# Reading a predicted interface on a hydrogenase maturation protease

The target is a hydrogenase maturation protease from Clostridia, one of a family of enzymes that trim a hydrogenase subunit as the mature enzyme is assembled. The binder is a minibinder of 64 residues. None of what follows has been tested at the bench: structures and outcomes alike are computed.

Target sequence: MNKKVIAIGNRFMQDDGIALVVGKRIRELMVEKGVDVIISEADMNSCIEDIQPGDEVYVMDSTYYGILPGSITFSSLKSKKDKKYIASSMNGFKLMNTLMLYKKRLKVFFIGIEIASIEMKEGISKTLASKMDDICNHIIKLIL

Starting binder sequence: SRREELEEEVEYLKDAAERFGAHARLRLANMKGAPKEIIEKAKKKEKKTYEQILEKIEEVEKEI

The two are predicted to dock like this:
């Protein structure tokens, strides 16, 4: 059983890139601790090939619930029927469903990072940037 | 290659459109009970941003 992090998002859309940035920042520590970090910007199918039966998978994505930016949502996703609590991305929802069906005996968790803003502008907002260390430290503790 | 780079950019922009739509739907659902003017302003901004993404896709596709 290996732990794996799948960071998804889109770097062209401001804070929708937050999970990608966090994934890159924590990767060195995660790899040192035996945790694989997969950065997936658009092609979700390639990251599925890296997942093995019995893995513990953390799907990390942005959320836009309207709560305090930088807030972390953590959930164990054992049921596909809990659709109304899926994060803001249909790609994240499809990935989690595919993992549950295609790769048996997975533990799948969701880590949501609340965004401050989303516009067609590359680079995360100053609001999330100012909270980066706290966001990364919180997520590290959830995984390790 | 230049062509492969442009095709990849189109893929990222199409993903951006899908992800933005999902974010917008969730945000608007959480705005129930807000003043009507606030909701209408959010809808207009959503439409403008979505159209900007689609226009960029067309622009990049023309270069392929």
């Amino acid at each position: 059983m290996n732990k794996k992090v799948i960071a998804i998002g889109n770097r062209f859309m401001q804070d929708d890139g937050i999970a990608l940035v966090v994934g890159k920042r924590i990767r060195e520590l995660m790899v040192e601790k035996g945790v694989d970090v997969i950065i997936s910007e658009a092609d979700m199918n390639s990251c599925i090939e890296d997942i093995q039966p019995g893995d513990e998978v953390y799907v990390m994505d942005s959320t836009y619930y309207g709560i305090l930016p930088g807030s972390i949502t953590f959930s164990s996703l054992k049921s596909k029927k809990d659709k109304k609590y899926i994060a803001s991305s249909m790609n994240g929802f499809k990935l989690m469903n595919t993992l549950m069906l295609y790769k048996k005996r997975l533990k799948v968790f969701f880590i949501g990072i609340e965004i401050a803003s989303i516009e067609m502008k590359e680079g995360i907002s100053k609001t999330l940037a100012s909270k980066m260390d706290d966001i990364c430290n919180h997520i590290i503790k959830l995984i390790l | 290659s230049r062509r492969e780079e442009l095709e990849e950019e189109v893929e990222y922009l199409k993903d951006a459109a899908e992800r933005f739509g999902a974010h917008a739907r969730l945000r608007l659902a959480n705005m129930k009970g807000a003043p009507k003017e606030i909701i209408e302003k959010a809808k207009k901004k959503e439409k403008k941003t979505y159209e900007q993404i689609l226009e960029k896709i067309e622009e990049v596709e023309k270069e392929i």

## The site

The target's surface here is mostly loops, and its character is mixed. Phe12, Met13, Ile118 and Met120 offer greasy contact, Asp16 and Asp61 carry negative charge, and Tyr64 and Tyr65 add aromatic rings. The starting binder covers this mainly with its first helix. There, arginine 19 forms modelled salt bridges with the target's Asp16 and Asp61, histidine 23 hydrogen-bonds to Asp16 and Ser62, and phenylalanine 20 sits against Met13 and Ile118. The second helix adds a few contacts near Met120.

Each trial changes two binder residues in the running best, which is at first the starting design.

## Trial 1: arginine 19 to glutamate, alanine 22 to serine

This pair is predicted to weaken binding greatly, so the starting design remains the running best. Arginine 19 had paired with the target's Asp16 and Asp61 and hydrogen-bonded to Ser62, while alanine 22 touched Ser88. With the substitutions, neither residue is placed confidently. A likely reason is charge: glutamate would face two aspartates of its own sign. The part played by serine 22 can't be separated.

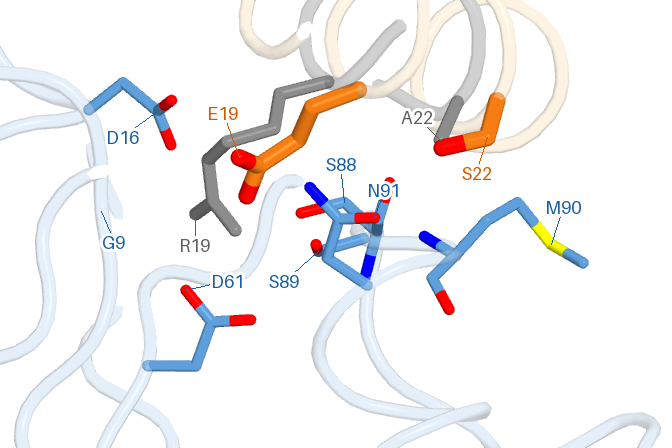
Arginine 19 to glutamate and alanine 22 to serine, laid onto the earlier design's pose, near target residues Asp16, Asp61 and Ser88; the old side chains are gray, the new ones orange and the target's residues blue. Throughout, dashed lines are the polar contacts of just the one model drawn; only those that persist from model to model count as bonds in the text.

## Trial 2: glutamate 9 to aspartate, alanine 16 to glutamate

The double variant is a far poorer predicted binder, and neither substitution is kept. Both positions are on the first helix, where glutamate 9 lay against the target's Phe12 and alanine 16 against Met13. The model no longer places either with confidence. Glutamate 16 is both larger than alanine and charged, which probably suits a nonpolar methionine badly, though aspartate 9 may also contribute.

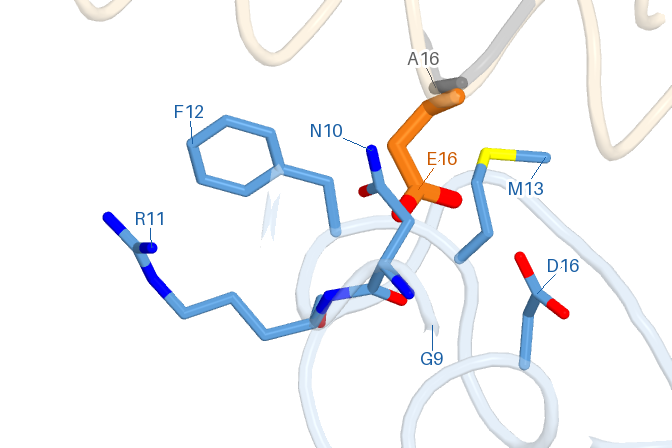
Alanine 16 to glutamate, laid onto the earlier design's pose, near target residues Phe12 and Met13.

## Trial 3: aspartate 15 to asparagine, alanine 42 to tyrosine

Together these substitutions are predicted to strengthen binding, and both are carried forward in a new running best. Asparagine 15, on the first helix, keeps the hydrogen bond to the target's Asn10 but loses the packing against Ala42. On the second helix, alanine 42 had no steady contact, and tyrosine 42 gains only a faint one with Tyr64. Elsewhere, asparagine 30 gives up a hydrogen bond to the backbone of Tyr65. Removing a negative charge close to the target's Glu41 may help, but the pair was tried only together.

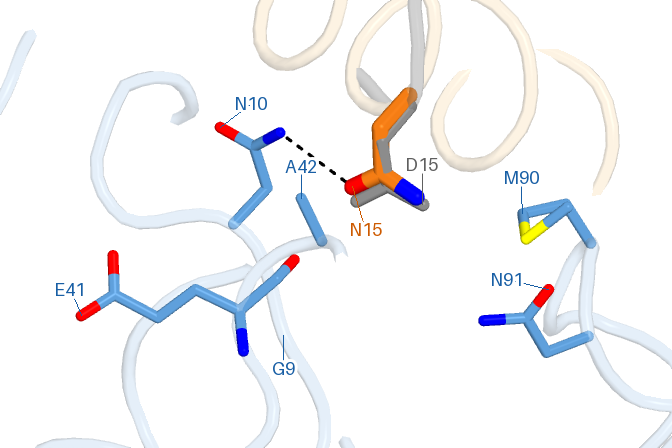
Aspartate 15 to asparagine, near target residues Asn10, Glu41 and Ala42.

## Trial 4: tyrosine 12 to phenylalanine, histidine 23 to phenylalanine

This variant is predicted to bind much more weakly, and the running best stands. Tyrosine 12 had used its side chain to hydrogen-bond with the target's Glu41 and the backbone of Arg11; phenylalanine 12 retains only the bond from its own backbone to Asn10. Histidine 23 had hydrogen-bonded to Asp16 and Ser62, and phenylalanine 23 merely packs there. Both new side chains lack polar groups, so the lost hydrogen bonds are a plausible cause. A new hydrogen bond from arginine 27 to Tyr64 does not make up for it.

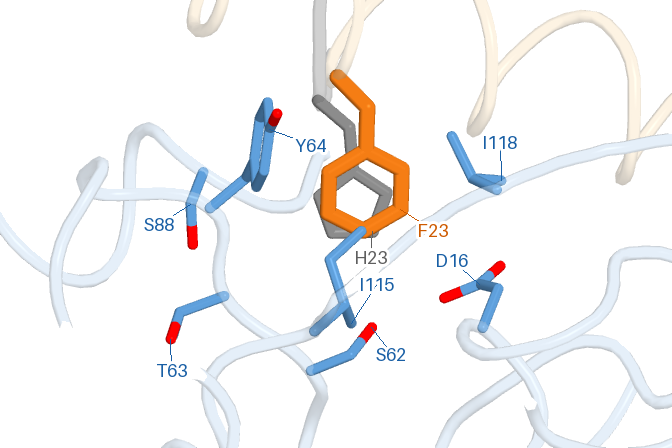
Histidine 23 to phenylalanine, near target residues Asp16, Ser62, Tyr64 and Ile118.

## Trial 5: leucine 13 to isoleucine, leucine 26 to tyrosine

Predicted binding drops sharply, and both leucines stay. Isoleucine 13 still packs against the target's Phe12, as leucine did. Tyrosine 26 keeps contact with Tyr65 and even adds packing and a hydrogen bond to Ser88, while glutamate 18 gains a salt bridge with Lys94. Asparagine 30 loses its packing on Tyr65, but that seems a small price. The listed contacts do not explain so large a decline.

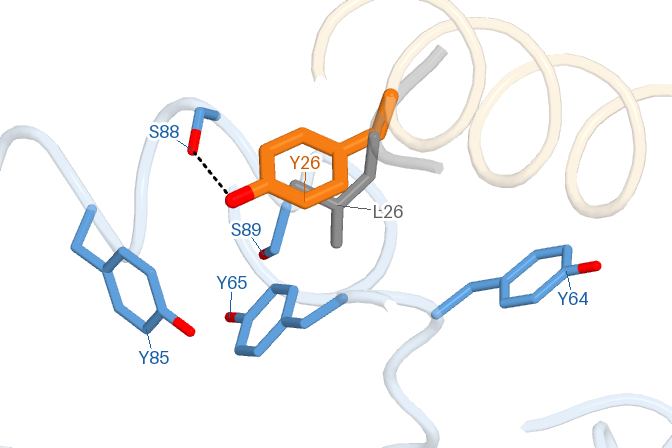
Leucine 26 to tyrosine, near target residues Tyr65, Tyr85 and Ser88.

## Trial 6: tyrosine 12 to arginine, arginine 27 to asparagine

The result is a far poorer predicted binder, and the running best is unchanged. Tyrosine 12 had packed among the target's Asn10, Arg11, Phe12, Glu41 and Ala42, with hydrogen bonds besides; arginine 27 had rested on Tyr64 and Gly66. Neither replacement settles into a trusted position. Arginine 12 lacks an aromatic ring and would bring positive charge near the target's Arg11, a possible source of trouble. Asparagine 27 is shorter than arginine, and its share is unknown.

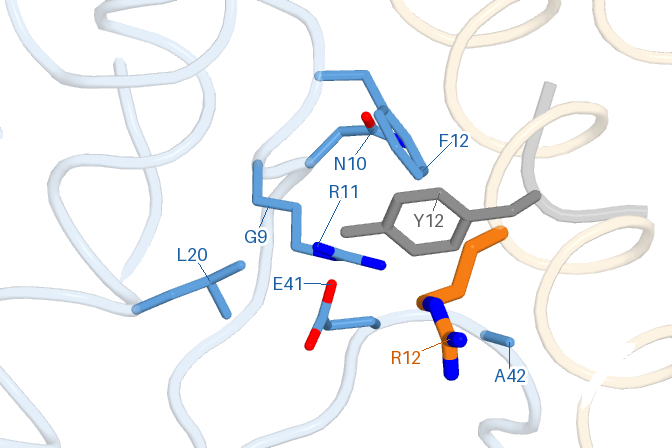
Tyrosine 12 to arginine, near target residues Asn10, Arg11, Phe12 and Glu41.

## Trial 7: alanine 16 to valine, histidine 23 to tryptophan

These substitutions are predicted to weaken binding by a wide margin, and neither is adopted. Alanine 16 had fitted against the target's Met13, and histidine 23 had combined hydrogen bonds to Asp16 and Ser62 with packing on Tyr64 and Ile118. The model is unsure where either new side chain belongs. Both are bulkier than what they replace, so crowding is a reasonable guess, without showing which matters more.

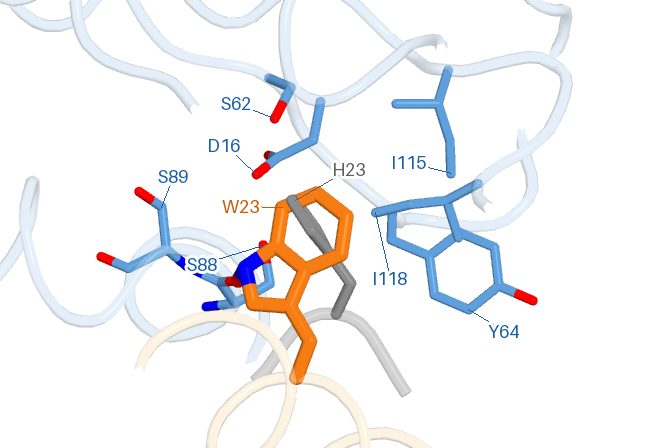
Histidine 23 to tryptophan, near target residues Asp16, Ser62, Tyr64 and Ile118.

## Trial 8: phenylalanine 20 to methionine, histidine 23 to glutamine

Here too the variant is a much poorer predicted binder, and the running best carries on. Phenylalanine 20 had packed on the target's Met13 and Ile118, next to histidine 23 with its contacts to Asp16, Ser62, Tyr64 and Ile118. Confidence in both placements is lost. Methionine is nonpolar and glutamine can hydrogen-bond, but neither is aromatic; the loss of two rings may be what hurts.

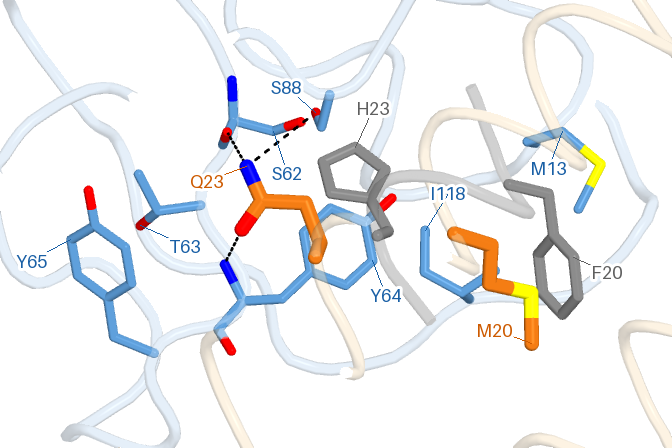
Histidine 23 to glutamine and phenylalanine 20 to methionine, near target residues Met13, Ser62, Tyr64 and Ile118.

## Trial 9: alanine 16 to proline, leucine 26 to proline

Two prolines are predicted to weaken binding severely, and neither is retained. Alanine 16 had met the target's Met13 and leucine 26 had met Tyr65, both from the first helix. Afterward, neither contact can be modelled reliably. Proline commonly disrupts a helix when placed within it, so the damage probably reaches beyond these two side chains.

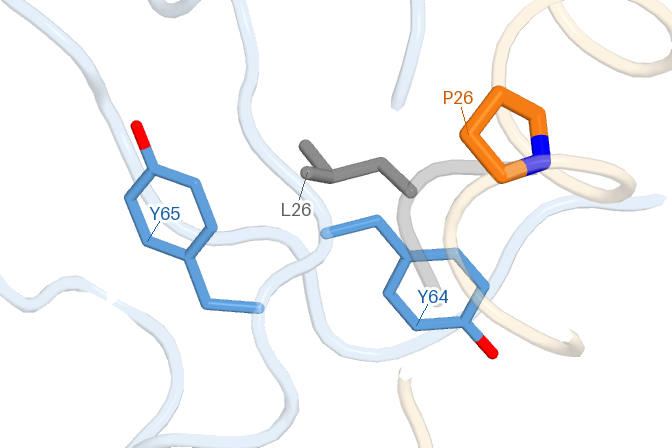
Leucine 26 to proline, laid onto the earlier design's pose, near target residues Tyr64 and Tyr65.

## Trial 10: alanine 16 to valine, phenylalanine 20 to histidine

The pair makes a far poorer predicted binder, leaving the running best in place. Both original residues touched the target's Met13, and phenylalanine 20 also reached Ile118. Neither substitute has a dependable modelled position. Histidine keeps an aromatic ring but is more polar than phenylalanine, likely a poor match for methionine and isoleucine. Valine 16 again adds bulk, so the blame may be shared.

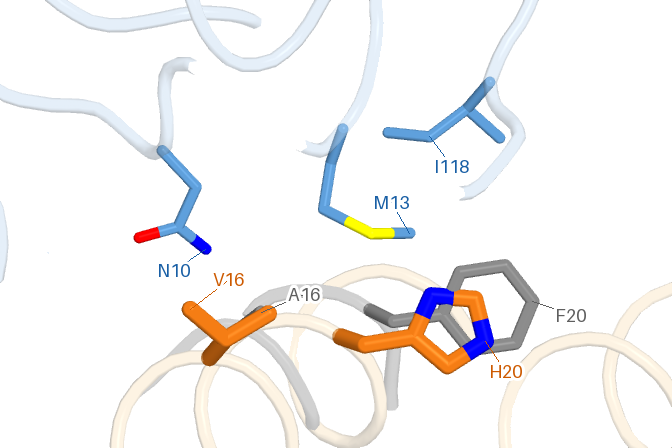
Alanine 16 to valine and phenylalanine 20 to histidine, near target residues Asn10, Met13 and Ile118.

## Trial 11: alanine 16 to tyrosine, lysine 45 to methionine

Binding is predicted to weaken greatly, and both original residues remain. Alanine 16 had packed on the target's Met13, while lysine 45, on the second helix, made only marginal contact with Glu119. The model cannot place either new residue confidently. Tyrosine is far larger than alanine, so lack of room is the simplest inference; methionine 45 also gives up a positive charge near Glu119.

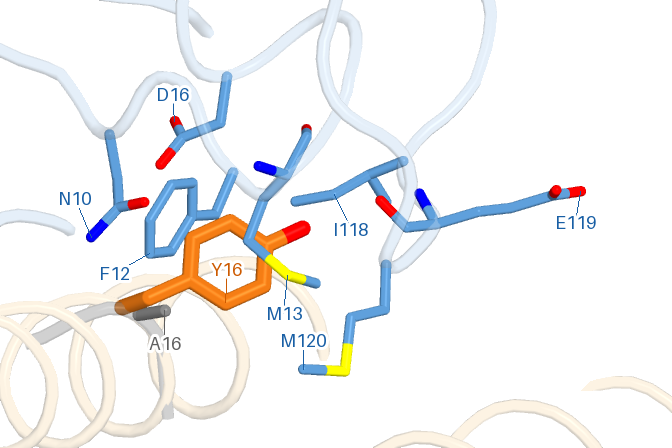
Alanine 16 to tyrosine, laid onto the earlier design's pose, near target residues Phe12, Met13, Ile118 and Met120.

## Trial 12: tyrosine 12 to phenylalanine, tyrosine 42 to leucine

This variant is a poorer predicted binder, a clear loss though not among the large ones, and the running best holds. Phenylalanine 12 still packs on the target's Phe12, Glu41 and Ala42 and keeps its backbone hydrogen bond to Asn10, but the side-chain hydrogen bonds to Glu41 and the backbone of Arg11 vanish. Leucine 42 loses the faint touch on Tyr64. The missing hydroxyl at position 12 is a plausible reason, with leucine 42 a possible partner.

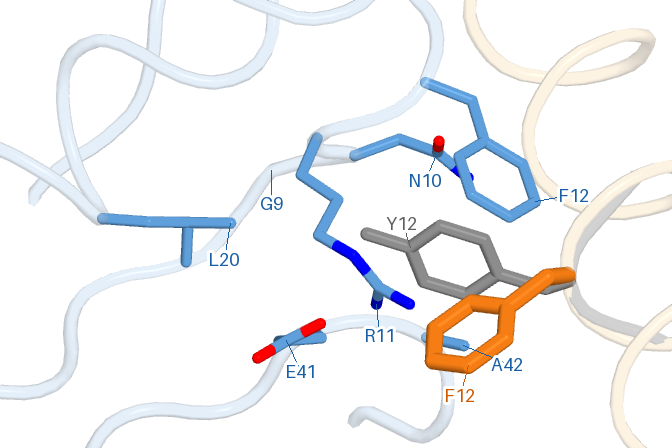
Tyrosine 12 to phenylalanine, near target residues Asn10, Arg11, Phe12 and Glu41.

## Trial 13: leucine 13 to glutamate, leucine 26 to isoleucine

Together these are predicted to weaken binding strongly, and neither goes forward. Leucine 13 had packed on the target's Phe12 and leucine 26 on Tyr65; both contacts now lack a confident model. Glutamate 13 puts a charge where a nonpolar side chain had met an aromatic ring, a likely mismatch. Isoleucine 26 is a much milder change, and its effect can't be singled out.

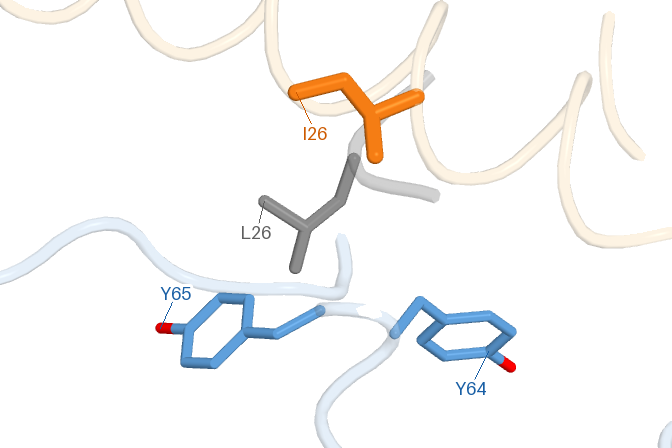
Leucine 26 to isoleucine, near target residues Tyr64 and Tyr65.

## Trial 14: glutamate 18 to methionine, arginine 19 to lysine

The variant is a far poorer predicted binder, so glutamate 18 and arginine 19 stay. Glutamate 18 had no steady contact in the running best, whereas arginine 19 bridged to the target's Asp16 and Asp61 and hydrogen-bonded to Ser62. Neither replacement is positioned with confidence. Lysine keeps the positive charge but has fewer groups for hydrogen bonding than arginine, which may be why charge alone does not suffice.

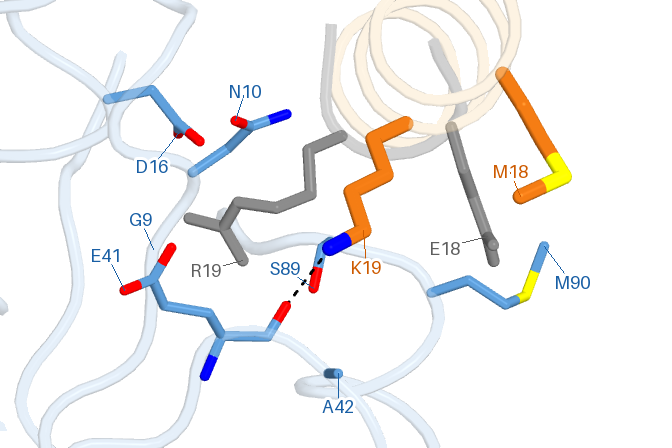
Arginine 19 to lysine and glutamate 18 to methionine, near target residues Asp16, Ser89 and Met90.

## Trial 15: leucine 26 to arginine, asparagine 30 to arginine

This pair is predicted to strengthen binding, and both arginines join the running best. Leucine 26 had only packed on the target's Tyr65. Arginine 26 instead hydrogen-bonds to Ser88 and to the backbone of Tyr85, Ile86 and Ala87, and packs on Ile86. Arginine 30 keeps asparagine's packing on Tyr65. Asparagine 15 gains hydrogen bonds to Asp43 and the backbone of Ala42, and glutamate 18 now packs on Ser89, while histidine 23 loses its packing on Ser62. The new hydrogen bonds of arginine 26 offer a likely explanation, though arginine 30 arrived with it.

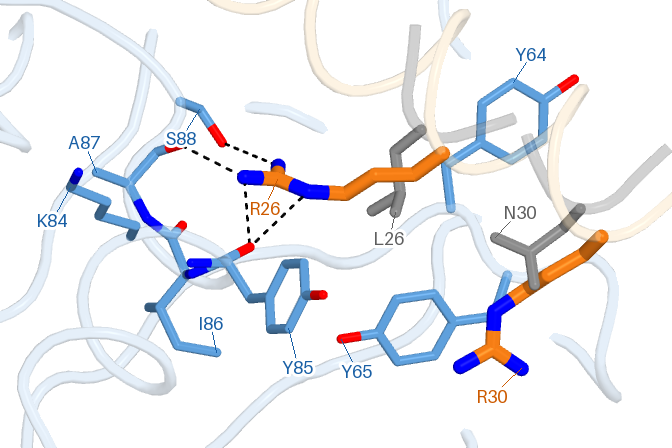
Leucine 26 to arginine and asparagine 30 to arginine, near target residues Tyr65, Tyr85, Ile86, Ala87 and Ser88.

## Trial 16: glutamate 18 to arginine, arginine 30 to methionine

The double substitution is a poorer predicted binder, by a plain margin, and is not carried forward. Arginine 18 packs on the target's Ser89 and Met90 but lacks glutamate's hydrogen bond to the backbone of Met90. Methionine 30 still packs on Tyr65. Nearby, arginine 19 loses packing on Asp43 and Ser88, and arginine 26 loses its hydrogen bond to the backbone of Ile86; histidine 23 regains packing on Ser62. Added positive charge at position 18 may disturb the neighboring arginines, but the pair leaves this open.

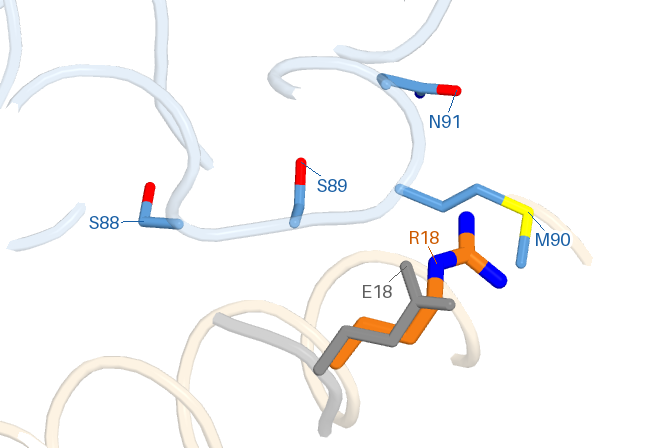
Glutamate 18 to arginine, near target residues Ser88, Ser89 and Met90.

## The overall best

The best design is the one from trial 15. It carries asparagine 15, arginine 26, arginine 30 and tyrosine 42, and is predicted to bind far better than the starting design.

Final binder sequence: SRREELEEEVEYLKNAAERFGAHARRRLARMKGAPKEIIEKYKKKEKKTYEQILEKIEEVEKEI

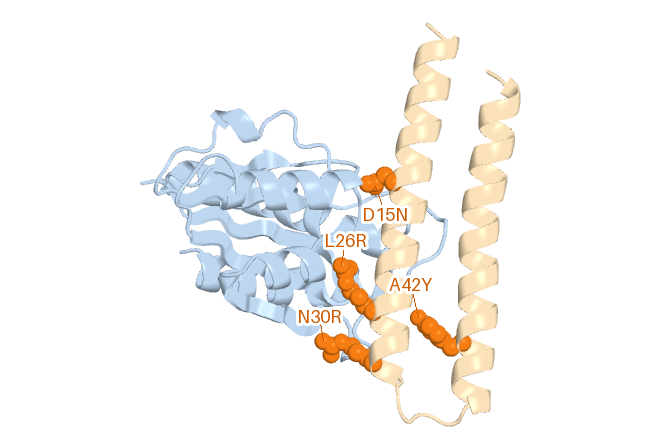
The whole final complex, with the target in pale blue, the binder in pale orange, and the side chains that differ from the start as orange spheres.

## What this target wants from a binder

The predictions favor a first helix that matches the site's mixed character. Arginine 19 answers the target's Asp16, Asp43 and Asp61; neither glutamate nor lysine replaced it successfully. Histidine 23 seems to need both its ring and its hydrogen bonds, since phenylalanine, tryptophan and glutamine all came with large predicted losses. Tyrosine 12 appears to earn its place through both packing and side-chain hydrogen bonds.

Against Met13, the predictions favor small alanine 16 and aromatic, nonpolar phenylalanine 20. Leucine 13 suits Phe12, although the loss seen with isoleucine remains unexplained. Position 26 favors a long arginine that can hydrogen-bond along Tyr85 to Ser88, and asparagine 15 fits beside Asn10 and Asp43. Glutamate 18 looks useful near Met90. The support for arginine 30 and tyrosine 42 is weaker, as their contacts are modest.

What to avoid, on this evidence, is bulk at position 16, negative charge at 13, 16 or 19, and proline within the first helix. Every substitution was tried alongside another, so these are leanings for each position, not isolated effects.